# Editing a minibinder against a rubrerythrin-domain protein

The target is a rubrerythrin diiron-binding domain-containing protein from Aneurinibacillus: MNLYTSDITQGYSPYPFAFIPIQYQAQPVPPSYQMYQTNLQAVLPLLQQAVQGERNDELFYNYLIQNAPSNQDREIIVSIRDDERRHRQMFKQMYYALTGRIIESTNNESFERPPSYLAGIEKAIFGELSAVELYRKIYFTIPNIVFKNMVFEILTDEIKHASKYNFLYAKNK

The starting design is a 72-residue minibinder: MTEEQKQRLFNYMEDIEGIKELIKIYIAYLEEAIKNDSSEELKEDYRNHIKHLKKLLEEHEQKAKEWLEENQ

Structure prediction before any mutation:
């Protein structure tokens, strides 16, 4: 039997629902909250995928920052990467609230090095647009209006990032 | 240190940072619940989350320490 994580989760695992952050509440949330199993089964893998993608993107954007040809380019990309870090924590918060468990890192984070800075910027545009599609799926699937509002903020940030990378592409072509 | 080892260390630190952020969040929830005179049941639930997360933090910190000792 492969029990590579069998000793980690002792005793506290069956939290069906953690309370939603007060700062994100649009309406009062009941003290207890029943989870819809179908929605949970559908959304949890998407949240894990989102966290993984945000981690891969951070590595990629750090590479772009190191290769940025100007302070303006670097400052824009830094702002995007800092948003990615914040988004990753927000998705982890939602996952813990829904499951009582943390999302653990895998050792397969990576990115494919682009052949040039400009090619990297182009890749980043379409990466951000793909994230919009994934986060829209999360938005429609995730139970709870407060979580939907959090995902909406993240989703619109990804659109903002794609626009910023488009500006960088036009500036450097 | 190999590039694989550097990535592994980054992942340990990422997991630890994530747990620390969750602890901060649930401490803030508890503080707000106390300020608002929320029920003892709600406050105790937040305390249980904090306790659980602190145990997870200790476990992840120990695993990272053991890995570092094995890979020095």
């Amino acid at each position: 039997m492969n029990l590579y994580t069998s000793d980690i989760t002792q005793g506290y695992s069956p939290y069906p629902f953690a309370f939603i952050p007060i700062q994100y509440q649009a309406q009062p949330v009941p003290p207890s909250y029943q989870m819809y199993q179908t929605n949970l089964q559908a959304v949890l893998p998407l949240l894990q995928q989102a966290v993984q993608g945000e981690r891969n993107d951070e590595l990629f954007y750090n590479y772009l920052i190191q290769n940025a040809p100007s302070n303006q380019d670097r400052e824009i990309i830094v702002s995007i990467r800092d948003d990615e870090r914040r988004h990753r924590q927000m998705f982890k918060q939602m996952y813990y609230a829904l499951t009582g468990r943390i999302i653990e890192s895998t050792n397969n984070e990576s990115f494919e090095r682009p052949p040039s800075y400009l090619a990297g910027i182009e890749k980043a545009i379409f990466g951000e647009l793909s994230a919009v599609e994934l986060y829209r799926k999360i938005y429609f699937t995730i139970p709870n209006i407060v979580f939907k509002n959090m995902v909406f903020e993240i989703l619109t940030d990804e659109i903002k990032h794609a626009s910023k990378y488009n500006f960088l592409y036009a500036k450097n072509k | 240190m190999t590039e694989e080892q550097k990535q592994r260390l980054f992942n340990y630190m990422e997991d630890i940072e994530g747990i620390k952020e969750l602890i901060k969040i649930y401490i803030a929830y508890l503080e707000e619940a106390i300020k608002n005179d929320s029920s003892e049941e709600l406050k105790e639930d937040y305390r249980n989350h904090i306790k659980h997360l602190k145990k997870l933090l200790e476990e992840h910190e120990q695993k990272a320490k053991e890995w570092l000792e094995e890979n020095q």

The site has a polar side and a more hydrophobic side. On the polar side, binder Asn11, Glu14 and Asp15 meet target Arg55, Arg88, Lys92 and the loop around Ser105. On the other, both binder helices gather around target Tyr96. All structures and binding effects here are computed rather than measured, so they may be mistaken. Each variant edits the parent sequence, meaning the best binder so far.

Variant 1. D45Y is predicted to enhance affinity. Asp45, on the binder's second helix, has no lasting contact with the target, whereas tyrosine rests against target Pro21 and Tyr24. Binder Leu42 also comes to touch target Tyr24. The aromatic ring probably helps by covering surface that a short, charged side chain leaves unused. The edit is carried forward.

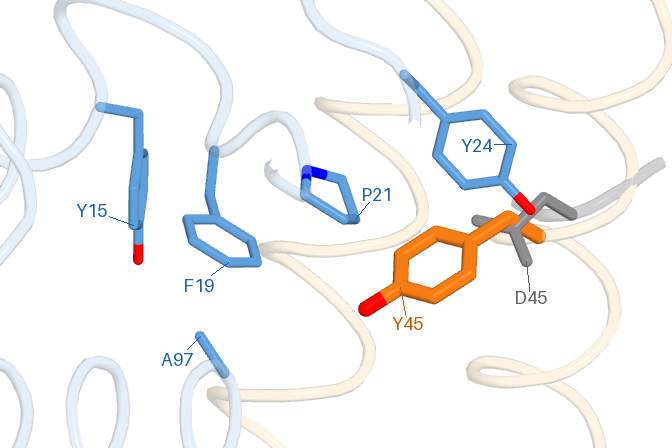
D45Y near target Pro21 and Tyr24, with the old side chain in gray, the new one in orange and target residues in blue. Only one of the repeated predictions is pictured each time, with dashes for its possible hydrogen bonds; only those that persist from model to model count as bonds in the text.

Variant 2. In terms of predicted binding, E21H with Y29V and Y46W is a large step backward. In the parent sequence, binder Glu21, Tyr29 and Tyr46 hydrogen-bond to target Tyr15, Gln93 and the Phe19 backbone, respectively. Losing both tyrosine hydroxyls may matter, but the variant cannot be placed reliably on the target, so its contacts are unknown.

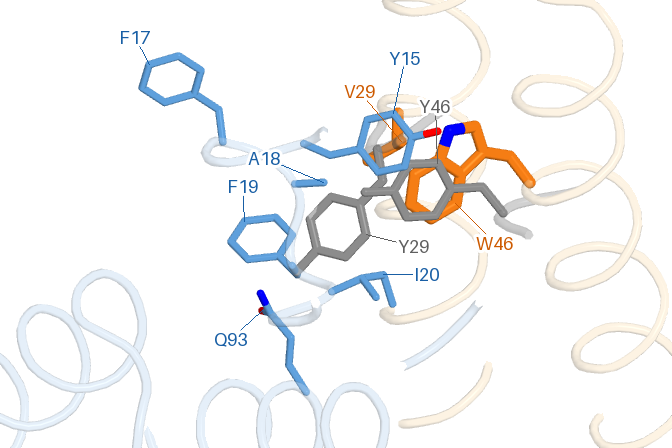
Y29V and Y46W near target Ala18, Phe19 and Gln93.

Variant 3. With N11L, modelled binding suffers badly. Asn11, on the binder's first helix, hydrogen-bonds to target Arg55, Asn107 and Glu109. Leucine lies against the target loop from Ser105 to Asn107 but cannot make those bonds. This position appears to need polar partners as well as a fit.

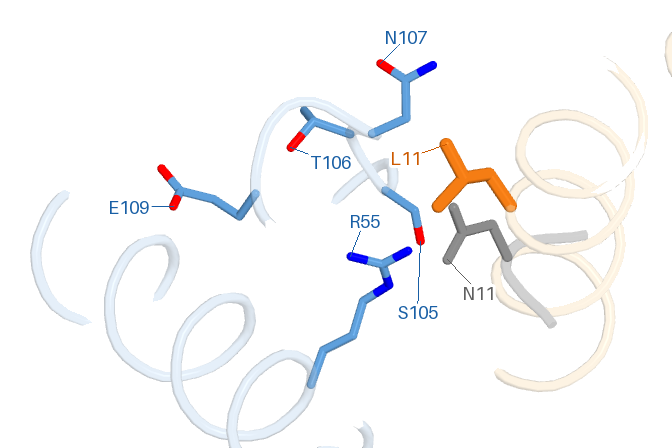
N11L near target Arg55, Ser105, Asn107 and Glu109.

Variant 4. The model suggests that L53E leaves affinity far lower than before. Leu53, on the binder's second helix, sits against target Tyr96. With glutamate there, the binder docks differently, and the new side chain forms a salt bridge with target Arg136. A likely reason is the cost of burying a charge against the tyrosine ring.

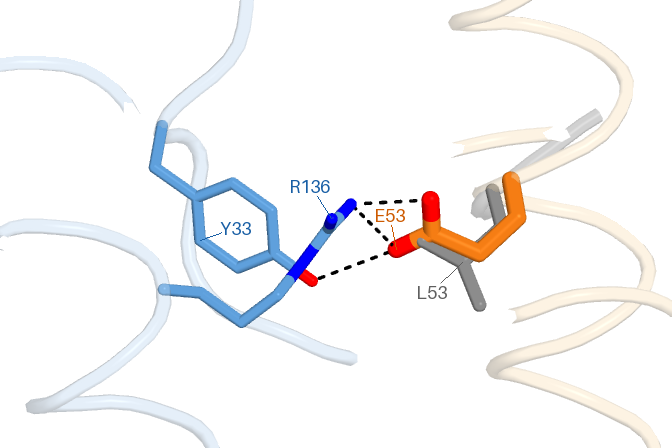
L53E near target Tyr33 and Arg136, with the old binder overlaid on the new pose.

Variant 5. Given Q7E, E14Q and G18A, the variant is expected to fall far short of the parent sequence. Binder position 7 trades a hydrogen bond to target Glu109 for a like charge beside it. Binder position 14 loses its salt bridges to target Arg88 and Lys92, leaving a hydrogen bond to Arg88, while the backbone of binder Ala18 bonds to target Gln89. Either charge change could explain the drop.

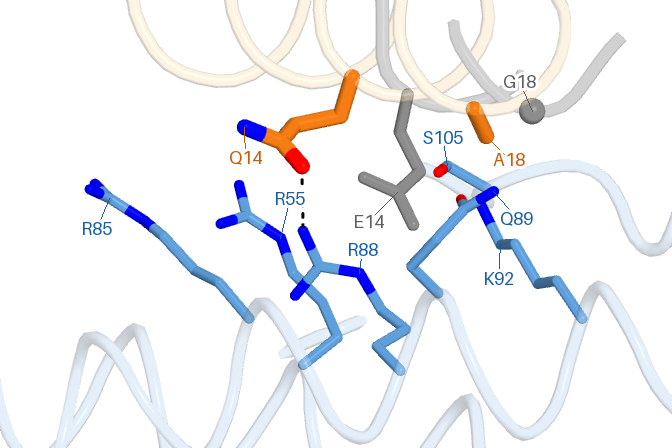
E14Q and G18A near target Arg88, Gln89 and Lys92.

Variant 6. Q7E, N11E and D15H together are predicted to reduce affinity sharply. All three replace binder residues that hydrogen-bond to the target loop spanning Ser105 to Glu109. Disturbing that network is a plausible cause, but no dependable bound structure emerges, and no single edit can be blamed.

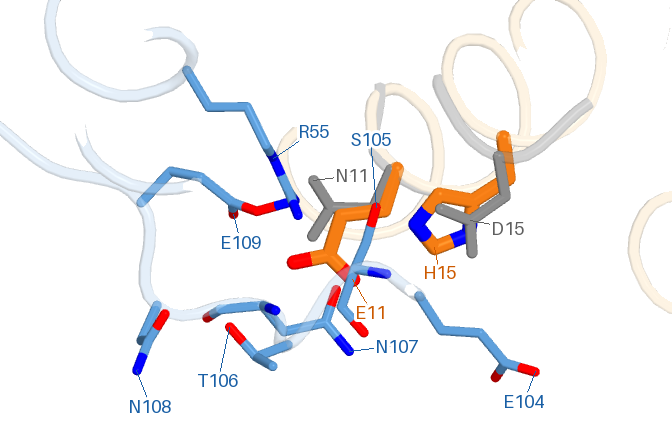
D15H and N11E, overlaid on the parent's pose, near target Arg55, Glu104, Ser105 and Glu109.

Variant 7. In terms of computed binding, the set Q7N, E14D, L22I and E41D is an improvement. The binder's shorter Asp14 keeps the salt bridges to target Arg88 and Lys92 and adds one to Arg55, which binder Phe10 and Asp15 now also reach. Binder Asn7 only grazes the target, Ile22 keeps leucine's partners, and Asp41 settles against target Tyr24. Better charge pairing may be responsible, though the edits are not separated. All four are carried forward.

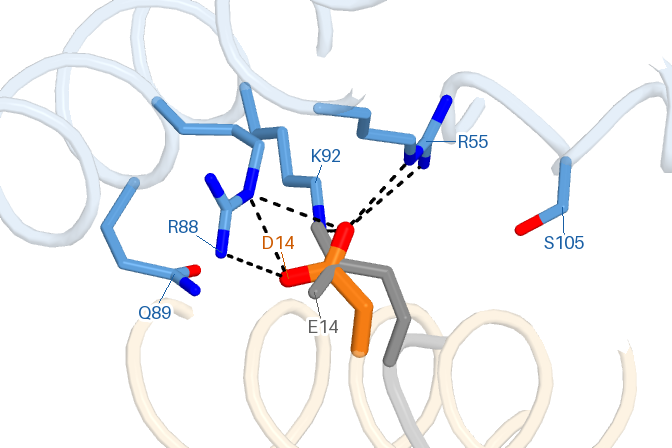
E14D near target Arg55, Arg88 and Lys92.

Variant 8. With K35R, predicted binding is essentially unaffected. Neither lysine nor arginine at this position, late in the binder's first helix, holds a contact with the target. The parent sequence stays as it is.

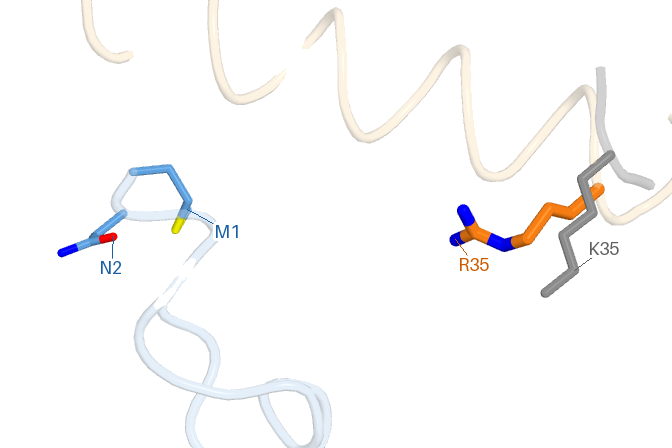
K35R shown with target Met1 and Asn2.

Variant 9. The model suggests that N11D, I22L and D41E leave affinity higher than before. Binder position 11 exchanges hydrogen bonds to target Asn107 and Glu109 for one to Asn108 and a salt bridge with Arg55, which binder Asp14 and Asp15 release. The other two edits restore starting residues and keep the same partners. The contacts point toward Asp11, but it is not tested alone. All three edits enter the parent sequence.

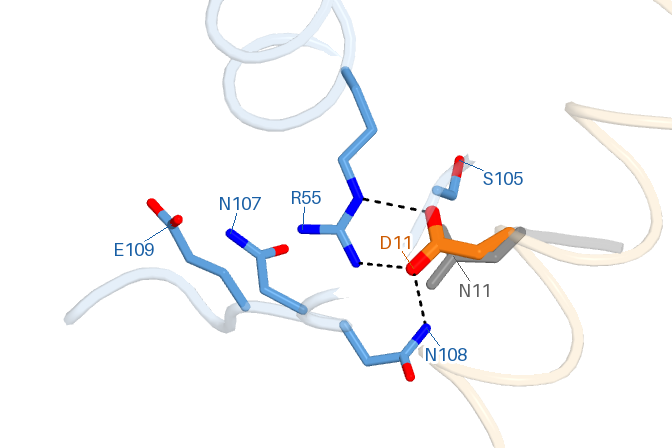
N11D near target Arg55, Ser105 and Asn108.

Variant 10. Given F10Y, the variant is expected to bind less well than the parent sequence. Binder Phe10 lies across target Arg55, Glu58 and Leu59. Tyrosine keeps these contacts and adds a hydrogen bond to Glu58, so the contacts do not explain the loss. Perhaps stripping water from the hydroxyl costs more than the bond repays.

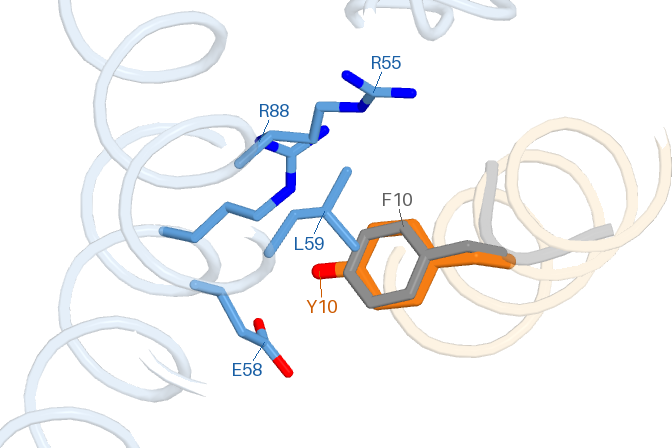
F10Y near target Arg55, Glu58 and Leu59.

Variant 11. The combination of D14H, I25Q and Y26H is predicted to be strongly affinity-reducing. Binder His14 hydrogen-bonds to target Arg88 and Gln89, but the salt bridges made by aspartate are gone and the binder shifts. Binder Gln25 loses isoleucine's contact with target Tyr15 and scarcely reaches Gln93, while binder His26 still touches target Tyr96. Lost charge and looser packing may both contribute.

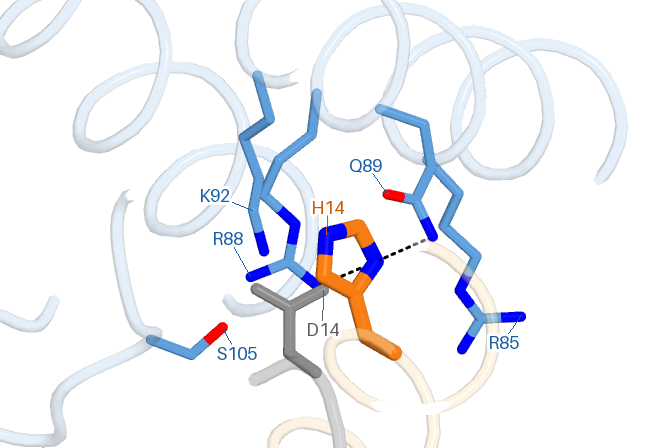
D14H near target Arg88, Gln89 and Lys92.

Variant 12. In terms of modelled binding, N7E with D14E and Y45N is a major setback. The binder moves, and its Glu14 pairs with target Arg88 but loses Lys92 and sits near the negative Glu58. Binder position 7 gives up its hydrogen bond to target Ser110, and binder Asn45 no longer covers target Pro21 and Tyr24. That last loss fits the lesson of variant 1, though its share is unknown.

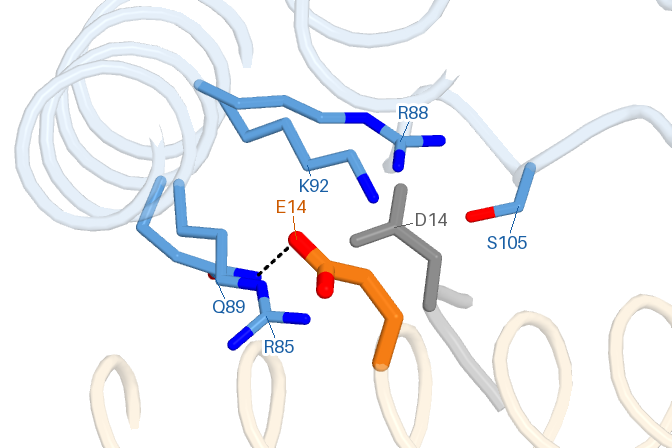
D14E near target Arg88, Gln89 and Lys92.

Variant 13. With D15S, Y26V, E32D and S39T, computed binding suffers heavily. In the parent sequence, binder Asp15 hydrogen-bonds to target Ser105 and binder Tyr26 leans on target Tyr96, while binder Glu32 and Ser39 make no regular contact. The first two edits are therefore the likelier causes, but the variant's placement is too uncertain to tell.

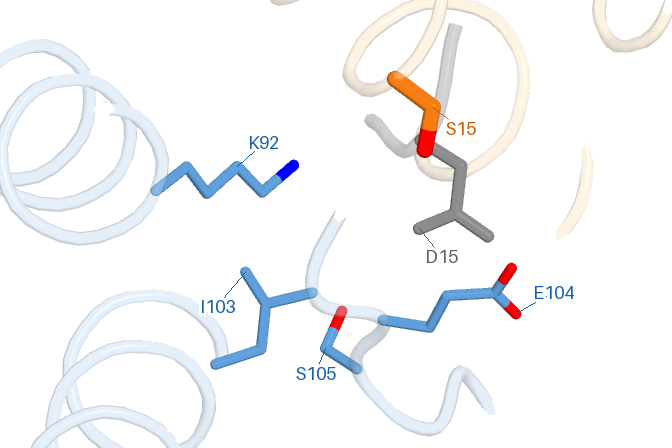
D15S near target Glu104 and Ser105.

Variant 14. The model suggests that D14Q leaves affinity much lower than before. Glutamine still hydrogen-bonds to target Arg88, but the salt bridges to Arg88 and Lys92 disappear. The binder slides, and its Asn7 and Arg8 lose their contacts with target Ser110 and Asn108. This lone edit is the clearest evidence that a negative charge at binder position 14 helps anchor the first helix.

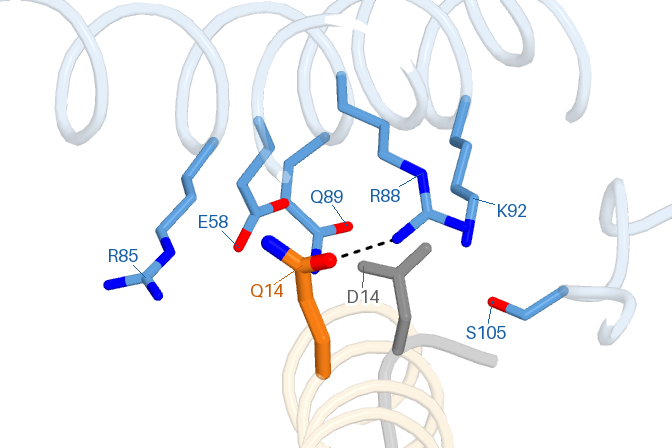
D14Q near target Arg88, Gln89 and Lys92.

Variant 15. Given D15T, E21Q and I25L, the variant is expected to bind about as well as the parent sequence. Binder Thr15 drops the hydrogen bonds to target Ser105. Binder Gln21 and Leu25 both let go of target Tyr15, resting on target Gln89 and Gln93, respectively. The lost contacts seem dispensable, unless the edits offset one another. None is carried forward.

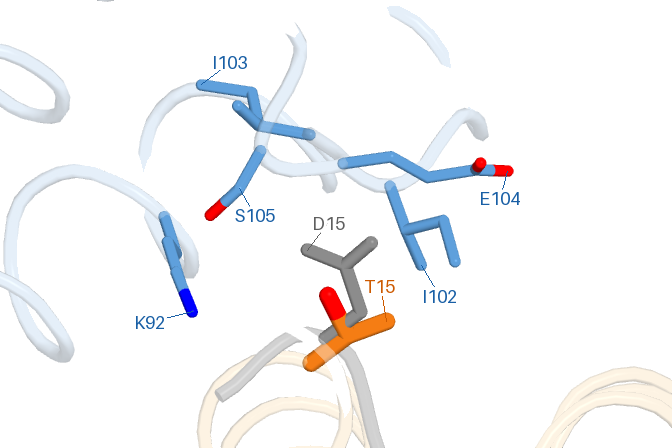
D15T near target Lys92, Glu104 and Ser105.

The best design overall is variant 9: MTEEQKNRLFDYMDDIEGIKELIKIYIAYLEEAIKNDSSEELKEYYRNHIKHLKKLLEEHEQKAKEWLEENQ

It differs from the start by Q7N, N11D, E14D and D45Y. It is predicted to bind far better than the starting design, and its interface is modelled with confidence.

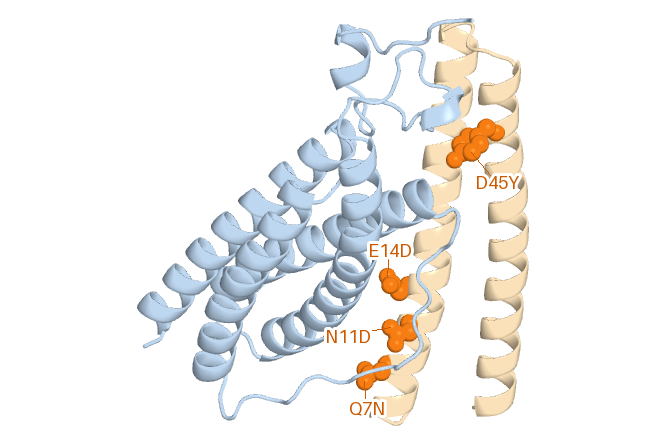
The final complex, with the target in pale blue, the binder in pale orange and the side chains that differ from the start as orange spheres.

For this target, the predictions favor short acidic side chains facing the basic patch: binder Asp14 against target Arg88 and Lys92, and binder Asp11 against target Arg55. They also favor an aromatic ring at binder position 45 to cover target Pro21 and Tyr24, and phenylalanine over tyrosine at binder position 10. Around target Tyr96, the favored designs keep hydrophobic or aromatic residues at binder positions 22, 26 and 53. They retain binder Tyr29 and Tyr46 beside target Phe19 too, although the evidence there comes from combined edits.

The changes to avoid, according to the predictions, are removing the charge at binder position 14, putting leucine at 11 and putting an acid at 53. Glutamate at binder position 7 appears only in poor variants, though never alone. Binder position 35, and possibly 15, 21 and 25, can accept modest changes.